# Nanobody design review: Mesorhizobium adenosylmethionine decarboxylase

The target is adenosylmethionine decarboxylase from Mesorhizobium; the chain used may be one domain of it.

Target sequence: MLFAAGPTASAQGCYGYTTYCWSPSGYSPSFPILEDITASPGEPGGLPGRHLIVELHDAIGLGDAPFIEHVLRRAAEDAKAQLLALHHHVFMPAGGITAFAMLAESHISIHTWPAERYAALDIFMCGVCNPIACLPALATSFLPARIGVLDLYRGLDAEDQAATEIQPTSIDRG

Starting nanobody, numbered sequentially along the chain: DVQLQASGGGSVQAGGSLRLSCVASQNIDDDWILGWYRQVPGSQRERVALIHDTRTNYAGSVEGRFTISRDNAKNSIYLQMNNLKPEDSAVYYCRALLYKSYWGQGTQVTVSS

Folding the sequences together gives this model.
């Protein structure tokens, strides 16, 4: 059976900060082009949370741990999130970096592949914080050729989610 | 809204040079991401160079040959193109990005072998 049509990516799905919708190969996450980046859908400390899965393509600065930490601090500040802790690890010899910013509102994480000029981020925030507000700091700091974003809401009612439920007894342990 | 006017394209022999210019109708400052893109008919528009403040990022195919620069006093973005090759032939578009993207109308570059 040929999958004829999933949701179509539109030219209007990209926000202006070198942000692009996913390729038309089947990803079409809504990314607000004209919305105020300070808006938040949640209540203080509550649900739903918003989770951005972010791809930075053809980016620079991905092997510089102090620089990456600075960017994560700025991103948290721009989103008005409270930074609790920030740690990184450098993976030798390739020089890839994992960094994690623990926030009162959840987290920002980044994994980099400097030779591939690629970075993968998770930006998850609950409450009144809006993870979209992190994107300008990423765009201006890492200067990617394009940004891919998958935008998810977490903690919705089960009947409001498209997630597949799995019975625990159906999981193969072996 | 910001209007961008690109100029400086033309025909040149391989190995030659061109300088593209793009003038913005409003002030642009260091917070803007500025860039040049190019498109060959039938292909997707591809990034050539980006600049934010003093940091630059080039496509691998042009690194070492092309230089992006900006002059905020003149609201202008430049692309110096040296050692041009036939594969550089394309319509070149400037872009200015803050909260949304503004694009120039394009300027044709044709490089003869």
């Amino acid at each position: 059976m040929l999958f004829a049509a999933g949701p179509t990516a539109s030219a209007q799905g990209c926000y202006g900060y070198t942000t692009y919708c996913w390729s038309p190969s089947g990803y079409s996450p809504s990314f607000p082009i004209l919305e105020d980046i300070t808006a938040s859908p949640g209540e203080p400390g509550g649900l739903p949370g918003r989770h951005l899965i972010v791809e930075l393509h053809d980016a620079i600065g991905l092997g510089d741990a102090p620089f990456i930490e600075h960017v994560l601090r700025r991103a948290a500040e721009d989103a008005k999130a409270q930074l609790l802790a920030l740690h990184h690890h450098v993976f030798m010899p390739a020089g890839g970096i994992t960094a994690f910013a623990m926030l009162a509102e959840s987290h920002i994480s980044i994994h980099t592949w400097p030779a591939e000029r690629y970075a993968a981020l998770d930006i998850f925030m609950c409450g009144v914080c809006n993870p979209i507000a992190c994107l300008p700091a990423l765009a201006t700091s890492f200067l990617p050729a394009r940004i891919g974003v998958l935008d998810l809401y977490r903690g919705l009612d089960a009947e409001d989610q498209a997630a597949t439920e799995i019975q625990p007894t159906s999981i193969d342990r072996g | 809204d910001v209007q961008l006017q690109a100029s400086g394209g033309g025909s040149v022999q391989a190995g030659g040079s061109l300088r593209l210019s793009c003038v913005a109708s409003q002030n642009i400052d260091d917070d803007w991401i500025l860039g040049w893109y190019r498109q060959v008919p039938g292909s997707q528009r591809e990034r050539v160079a980006l600049i934010h403040d003093t940091r630059t990022n080039y496509a691998g195919s042009v690194e070492g040959r092309f230089t992006i620069s900006r002059d905020n006093a003149k609201n202008s973005i430049y692309l110096q193109m040296n050692n041009l090759k036939p594969e550089d032939s394309a319509v070149y578009y400037c872009r200015a990005l803050l909260y949304k993207s503004y694009w120039g109308q394009g300027t044709q570059v044709t490089v003869s072998s």

Every structure and every binding outcome below is a computer prediction, not a measurement.

## Trial 1: L50F/L97W

This double mutation enlarges two hydrophobic side chains, one in CDR2 and one in CDR3. So, the L50F/L97W variant versus the parent sequence: the variant is predicted to bind much weaker, and the starting nanobody remains the parent.

In the parent, L50 rests against the target's L143, a loop residue, and L97 sits against the target's Y17. With F50 and W97 the prediction finds no placement it can trust, so no new contacts can be read. Too much added bulk is a plausible cause, but the pair doesn't show which position is responsible.

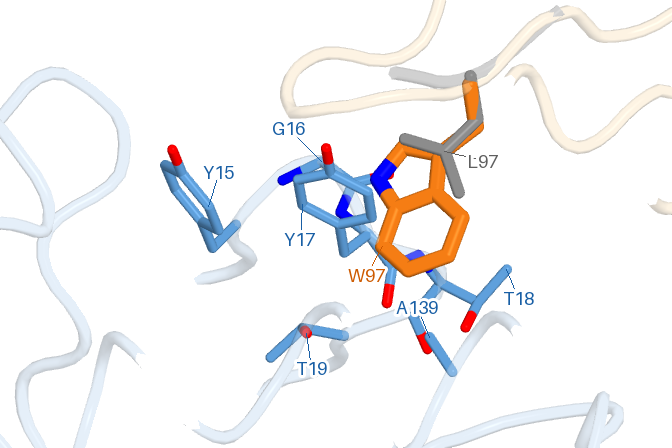
The L97W mutation, variant laid onto the earlier pose, with the old side chain in gray, the new one in orange and target residues Y15, G16, Y17 and A139 among those in blue. Dashes in these pictures mark polar contacts in a single prediction; some don't hold up in repeat predictions, and the text doesn't count them.

## Trial 2: R55K/R95K

Two arginines become lysines, R55 in CDR2 and R95 in CDR3. Per the modelling, R55K/R95K appears to compromise binding, by a plain margin, and the parent sequence stays.

R55 does two jobs in the parent: it lies against the target's I60, and its side chain hydrogen-bonds to the backbone of T140. R95 only comes near G16. The variant has no reliable pose. Lysine keeps the positive charge but has fewer hydrogen-bonding groups, which may matter more at 55, where a hydrogen bond is at stake; the two changes are not separated here.

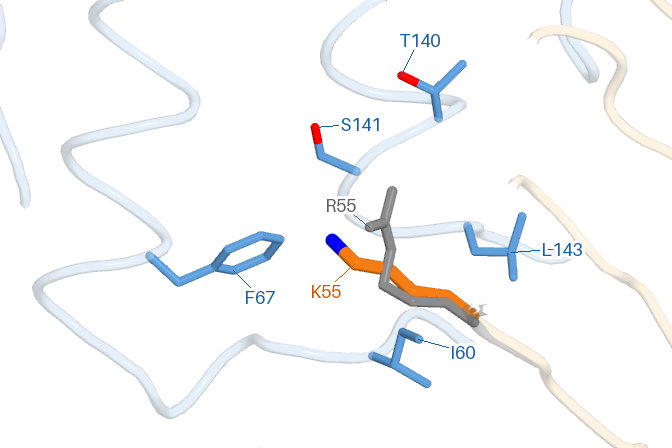
The R55K mutation, variant laid onto the earlier pose, near target residues I60, F67, T140, S141 and L143.

## Trial 3: S101D

A small, neutral serine in CDR3 becomes a negatively charged aspartate. S101D yields a binder that, compared to the parent sequence, is predicted to grip the target far less firmly. It is not carried forward.

S101 has only a loose approach to the target's G16, and the variant's pose is too uncertain to show what D101 does instead. The mutation adds a charge, but the contacts offer no explanation for so large a predicted loss from a position that touches so little.

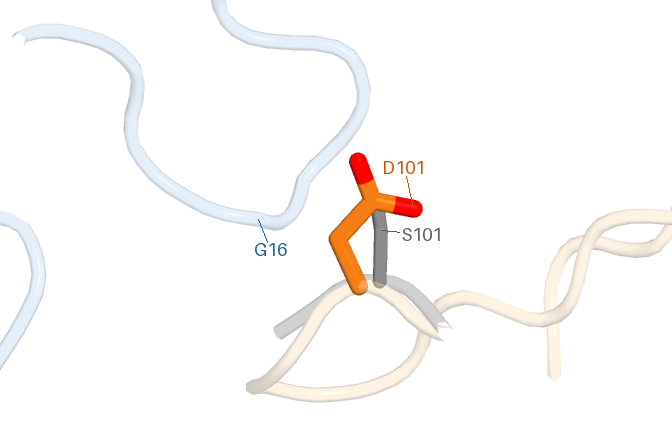
The S101D mutation, variant laid onto the earlier pose, near target residue G16.

## Trial 4: R55Q

R55 in CDR2 changes again, this time alone and to glutamine. R55Q vs. the parent sequence: much weaker, as predicted, so R55 stays.

The contacts at stake are the same: the side chain's cover over I60 and its hydrogen bond to the backbone of T140. No dependable pose emerges for Q55. Glutamine can still hydrogen-bond, but it is shorter than arginine and uncharged. The likely inference is that this site uses arginine's full length and its several hydrogen-bonding groups together.

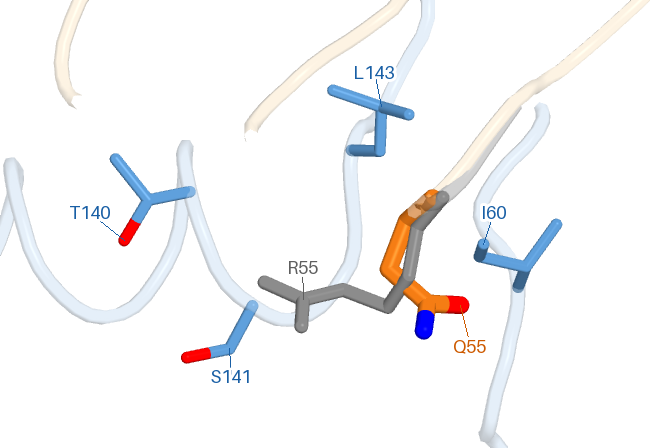
The R55Q mutation, variant laid onto the earlier pose, near target residues I60, T140, S141 and L143.

## Trial 5: L50K/R95F

Here L50 in CDR2 becomes a charged lysine, while R95 in CDR3 becomes an aromatic phenylalanine. L50K/R95F appears strongly detrimental to predicted binding, and the parent sequence is unchanged.

L50 meets the target's L143, leucine against leucine; R95 merely skirts G16. The variant's placement can't be trusted, so its contacts are unknown. A charged lysine is a poor chemical match for L143, which probably contributes, but R95F changes at the same time and its share can't be told apart.

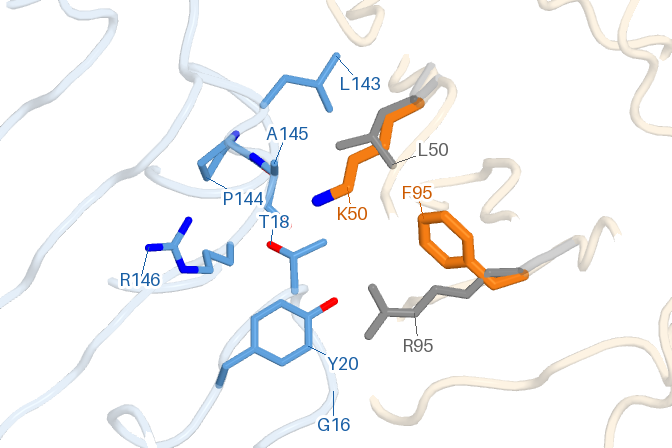
The L50K/R95F mutations, variant laid onto the earlier pose, with target residues G16, Y20, L143, P144 and A145 among those drawn.

## Trial 6: N57F

In CDR2, the small polar N57 becomes a large aromatic phenylalanine. Versus the parent sequence, the N57F variant is probably much the weaker binder, by prediction, and is set aside.

N57 is the busiest polar residue in the parent interface. Its side chain hydrogen-bonds to the backbone of the target's D58 and L143 and also to R117, while resting against I60 and L143. Phenylalanine's side chain can't make those hydrogen bonds, which is a likely reason for the loss. The variant has no pose firm enough to check.

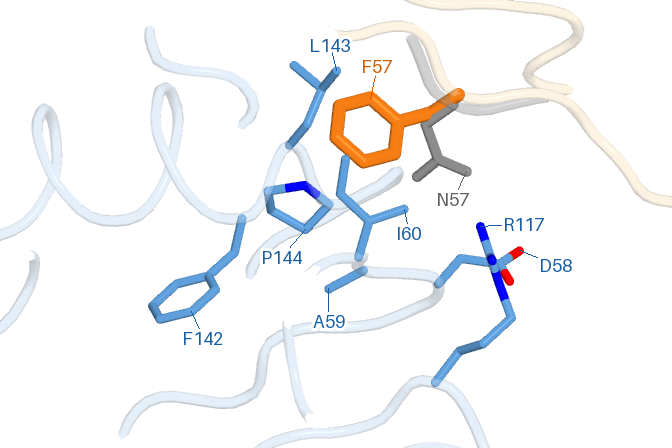
The N57F mutation, variant laid onto the earlier pose, near target residues D58, I60, R117, L143 and P144, among others.

## Trial 7: L97T

L97 in CDR3 becomes threonine, which is smaller and more polar. So, the L97T variant versus the parent sequence: the variant is predicted to bind much tighter, and it becomes the new parent.

The local contact hardly explains this. L97 lies against the target's Y17, and T97 does too. What changes is the pose of the nanobody as a whole, which shifts on the target. A smaller side chain may allow that shift, but this is an inference; the listed contacts don't account for the size of the gain.

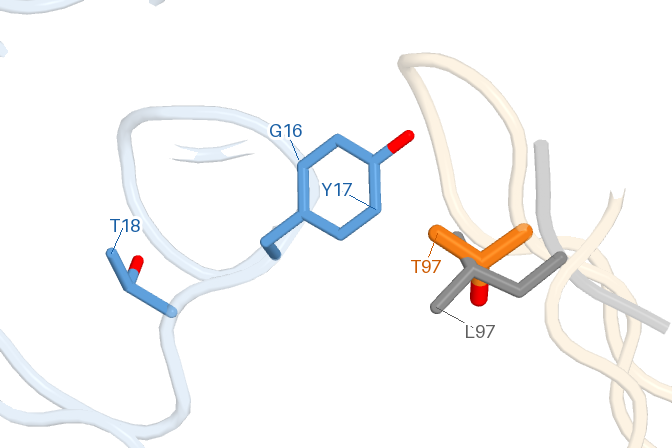
The L97T mutation near target residues G16, Y17 and T18.

## Trial 8: L50S

L50 in CDR2 changes alone, to a small polar serine. Per the modelling, L50S appears to compromise binding severely, and the parent sequence, now carrying T97, is kept.

L50 still sits against the target's L143. Serine has little hydrophobic surface to offer there, so losing that contact is the likely cost, although the variant's pose is too uncertain to confirm it. Because nothing else changes, the predicted loss can be assigned to position 50 itself.

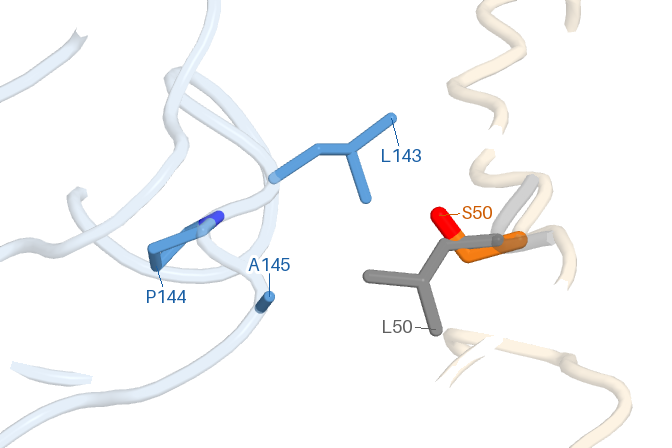
The L50S mutation, variant laid onto the earlier pose, near target residues L143, P144 and A145.

## Trial 9: Y99R

In CDR3, the aromatic Y99 becomes a positively charged arginine. Y99R yields a binder that, compared to the parent sequence, is predicted to grip the target far less firmly. Y99 is retained.

In the parent, Y99 makes only light contact with the target's Y15, G16, Y17 and P136. The prediction gives no credible position for R99. Exchanging a neutral ring for a charged chain beside this mostly uncharged group of residues is a reasonable explanation, though only an inferred one.

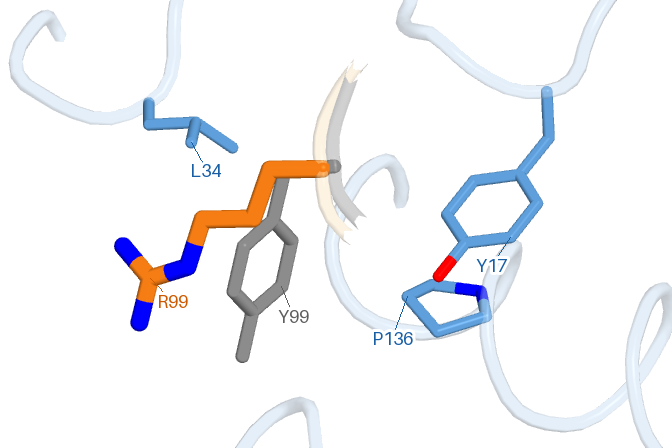
The Y99R mutation, variant laid onto the earlier pose, near target residues Y17, L34 and P136.

## Trial 10: R55H

R55 in CDR2 becomes histidine, a shorter side chain with a ring. R55H vs. the parent sequence: much weaker, as predicted, and the mutation is dropped.

In the current parent, R55 lies against the target's I60 and F67, and its side chain hydrogen-bonds to the backbone of S141. H55 has no pose worth interpreting. Histidine can hydrogen-bond but has less reach than arginine, so it probably can't cover the hydrophobic pair and keep the hydrogen bond at once.

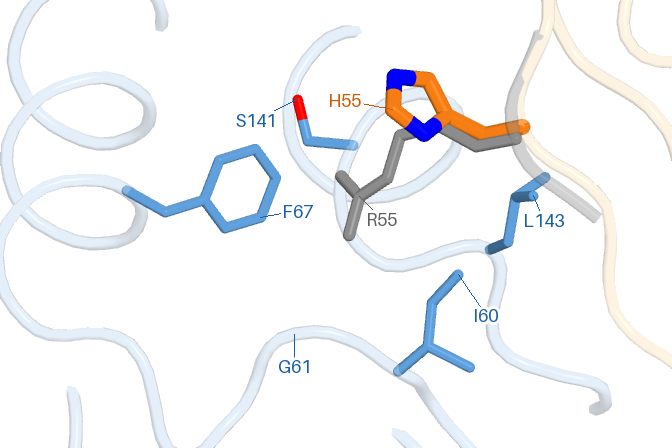
The R55H mutation, variant laid onto the earlier pose, near target residues I60, G61, F67, S141 and L143.

## Trial 11: N57D/K100S

N57 in CDR2 becomes a negatively charged aspartate, and K100 in CDR3 becomes a small, neutral serine. N57D/K100S appears strongly detrimental to predicted binding, so neither mutation is carried forward.

N57 keeps its hydrogen bonds to the backbone of D58 and L143 and to R117, while K100 only grazes G16. The variant's pose is unreliable. A negative charge at 57 would sit close to the target's own negative D58, a possible source of repulsion, but K100S changes too and the loss can't be divided.

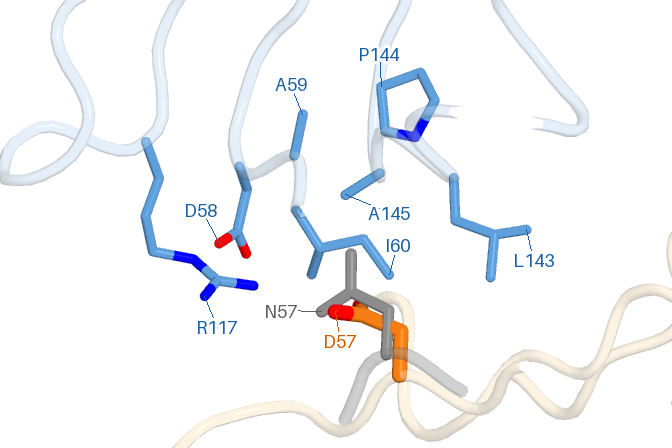
The N57D mutation, variant laid onto the earlier pose, near target residues D58, I60, R117, L143 and P144, among others.

## Trial 12: K100S/S101D

Two neighbours in CDR3 change together: K100 loses its positive charge, and S101 gains a negative one. Versus the parent sequence, the K100S/S101D variant is probably the stronger binder, by a plain predicted margin, and it becomes the parent.

S100 stays near the target's G16, as K100 did. S101's side-chain hydrogen bond to the G16 backbone gives way to simple contact from D101. That doesn't explain a gain. S101D alone fares far worse in trial 3, but there both K100 and L97 are still present, so the benefit seems to depend on its surroundings.

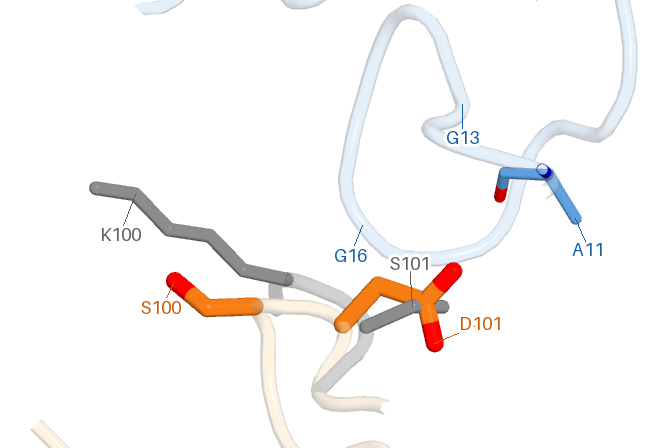
The K100S/S101D mutations near target residues A11, G13 and G16.

## Trial 13: W32Y

W32 in CDR1 becomes tyrosine, a smaller aromatic residue. So, the W32Y variant versus the parent sequence: the variant is predicted to bind tighter, by a plain margin, and it is the new parent.

Neither W32 nor Y32 holds a lasting contact with the target, so any effect is indirect. The pose shifts, and L98 in CDR3 now rests against P136 and T140. In exchange, H52 loses its side-chain hydrogen bond to the T140 backbone, and Y99 loses a hydrogen bond made by its own backbone to Y17. The new hydrophobic contact may outweigh those losses.

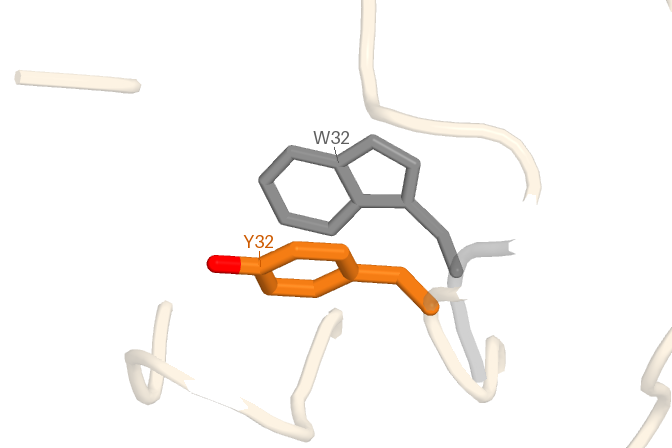
The W32Y mutation, with the old binder laid onto the new pose and no target residue close enough to be drawn.

## Trial 14: Y58R

Y58 in CDR2 becomes a positively charged arginine. Per the modelling, Y58R appears to compromise binding severely, and Y58 stays.

Y58 only brushes the target's R117. Arginine there would bring a second positive charge towards the first, so repulsion is a likely reason for the loss. The prediction gives no trustworthy pose in which to see it.

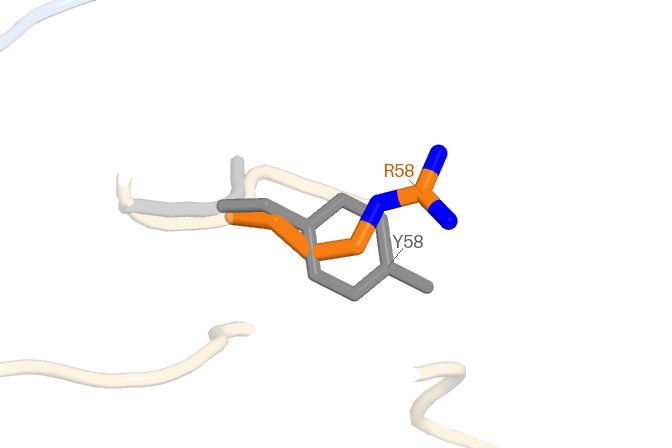
The Y58R mutation, variant laid onto the earlier pose, with no target residue close enough to be drawn.

## Trial 15: Y99N

Y99 in CDR3 becomes asparagine, a smaller polar residue without a ring. Y99N yields a binder that, compared to the parent sequence, is predicted to grip the target less firmly, by a plain margin. The parent sequence is kept.

This time the variant's contacts can be read. Y99 rests against the target's P136, while N99 holds nothing steadily. The pose shifts, and L98 loses P136 and T140. H52 regains its hydrogen bond to the T140 backbone, but that doesn't appear to compensate. Losing the ring's hydrophobic surface is the likely cause.

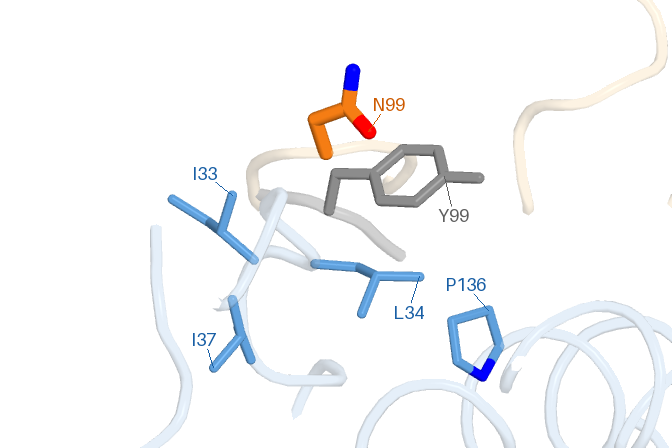
The Y99N mutation near target residues I33, L34, I37 and P136.

## Trial 16: D101S

D101 in CDR3 returns to serine, while S100 remains. D101S vs. the parent sequence: much weaker, as predicted, so D101 stays.

D101 has no lasting contact with the target in this parent, and S101 merely approaches G16. The damage appears elsewhere: the pose shifts, R55 comes away from I60, and L98 loses P136 and T140. The aspartate seems to support the preferred pose indirectly, though the contacts don't show how.

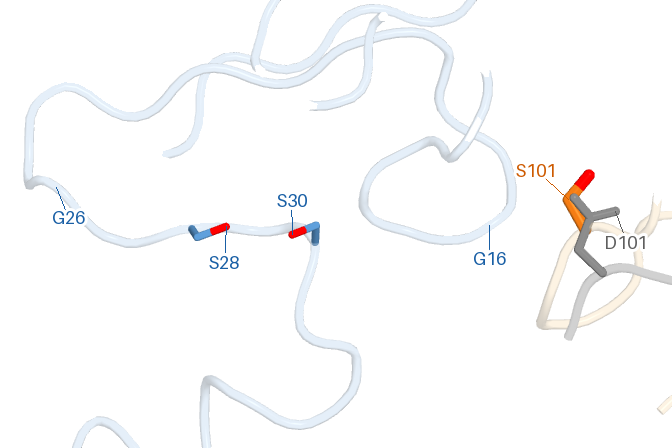
The D101S mutation near target residues G16, G26, S28 and S30.

## Trial 17: I33L

I33 in CDR1 becomes leucine, equally hydrophobic and similar in size but branched differently. I33L appears detrimental to predicted binding, by a plain margin, and is not adopted.

I33 touches the target's A139, T140 and L143; L33 keeps only A139. The pose shifts, H52 loses L143, and L98 loses P136 and T140. Hydrophobicity is preserved, so side-chain shape is the likelier issue.

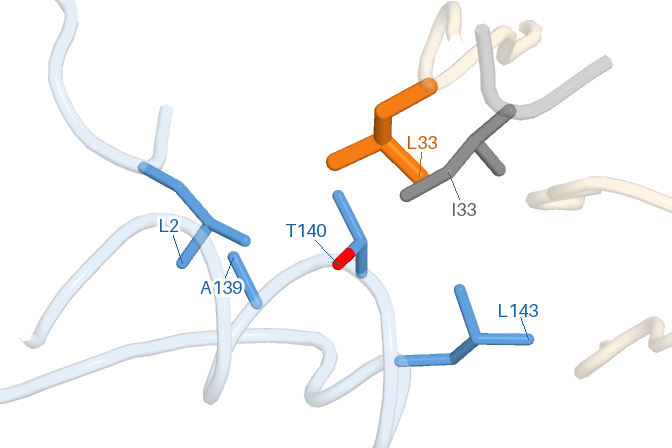
The I33L mutation near target residues L2, A139, T140 and L143.

## The best design

The parent standing after the last trial is the best overall, carrying W32Y, L97T, K100S and S101D. It is predicted to bind far better than the starting nanobody.

Final sequence: DVQLQASGGGSVQAGGSLRLSCVASQNIDDDYILGWYRQVPGSQRERVALIHDTRTNYAGSVEGRFTISRDNAKNSIYLQMNNLKPEDSAVYYCRATLYSDYWGQGTQVTVSS

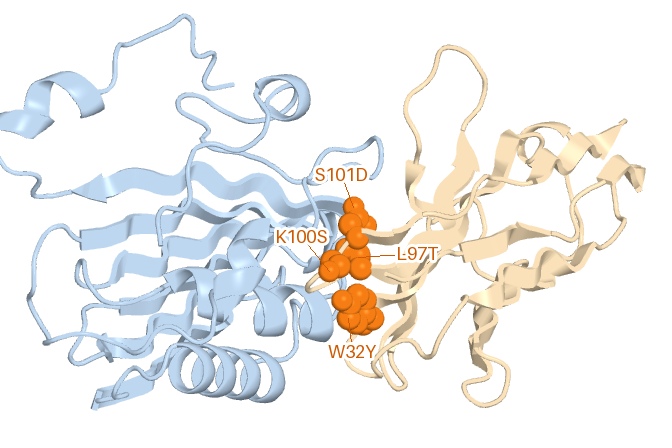
The whole final complex, target in pale blue and binder in pale orange, with the side chains that differ from the start as orange spheres.

## What this target wants from a binder

The predictions favor a hydrophobic core flanked by precise polar contacts. On the binder, I33 covers the target's A139, T140 and L143, and even leucine is a poorer substitute. L50 meets L143 and should stay a medium-sized hydrophobic residue: serine alone is costly, while phenylalanine and lysine fail only alongside other mutations.

R55 and N57 carry much of the polar work. Arginine at 55 covers I60 and hydrogen-bonds to the backbone of T140 and S141; glutamine and histidine each fall far short, and lysine fails in a pair. Asparagine at 57 serves the backbone of D58 and L143 as well as R117. Phenylalanine is a poor replacement, and aspartate is doubtful, having been tried only with K100S. R47 forms a salt bridge with D58 but is never varied.

In CDR3, keep an aromatic residue at 99 against P136, since both arginine and asparagine lose ground. Keep L98 as well, untested but in contact with P136 and T140. Threonine suits 97 better than leucine. Aspartate at 101 is favored alongside S100 and T97, but not in the original loop, so these positions are best treated as a set.

Avoid adding positive charge at 58, near the target's R117. Finally, residues that touch nothing still matter: 32 and 101 both appear to act through the pose, so judge such mutations by what happens to R55 and L98 as well as by their own contacts.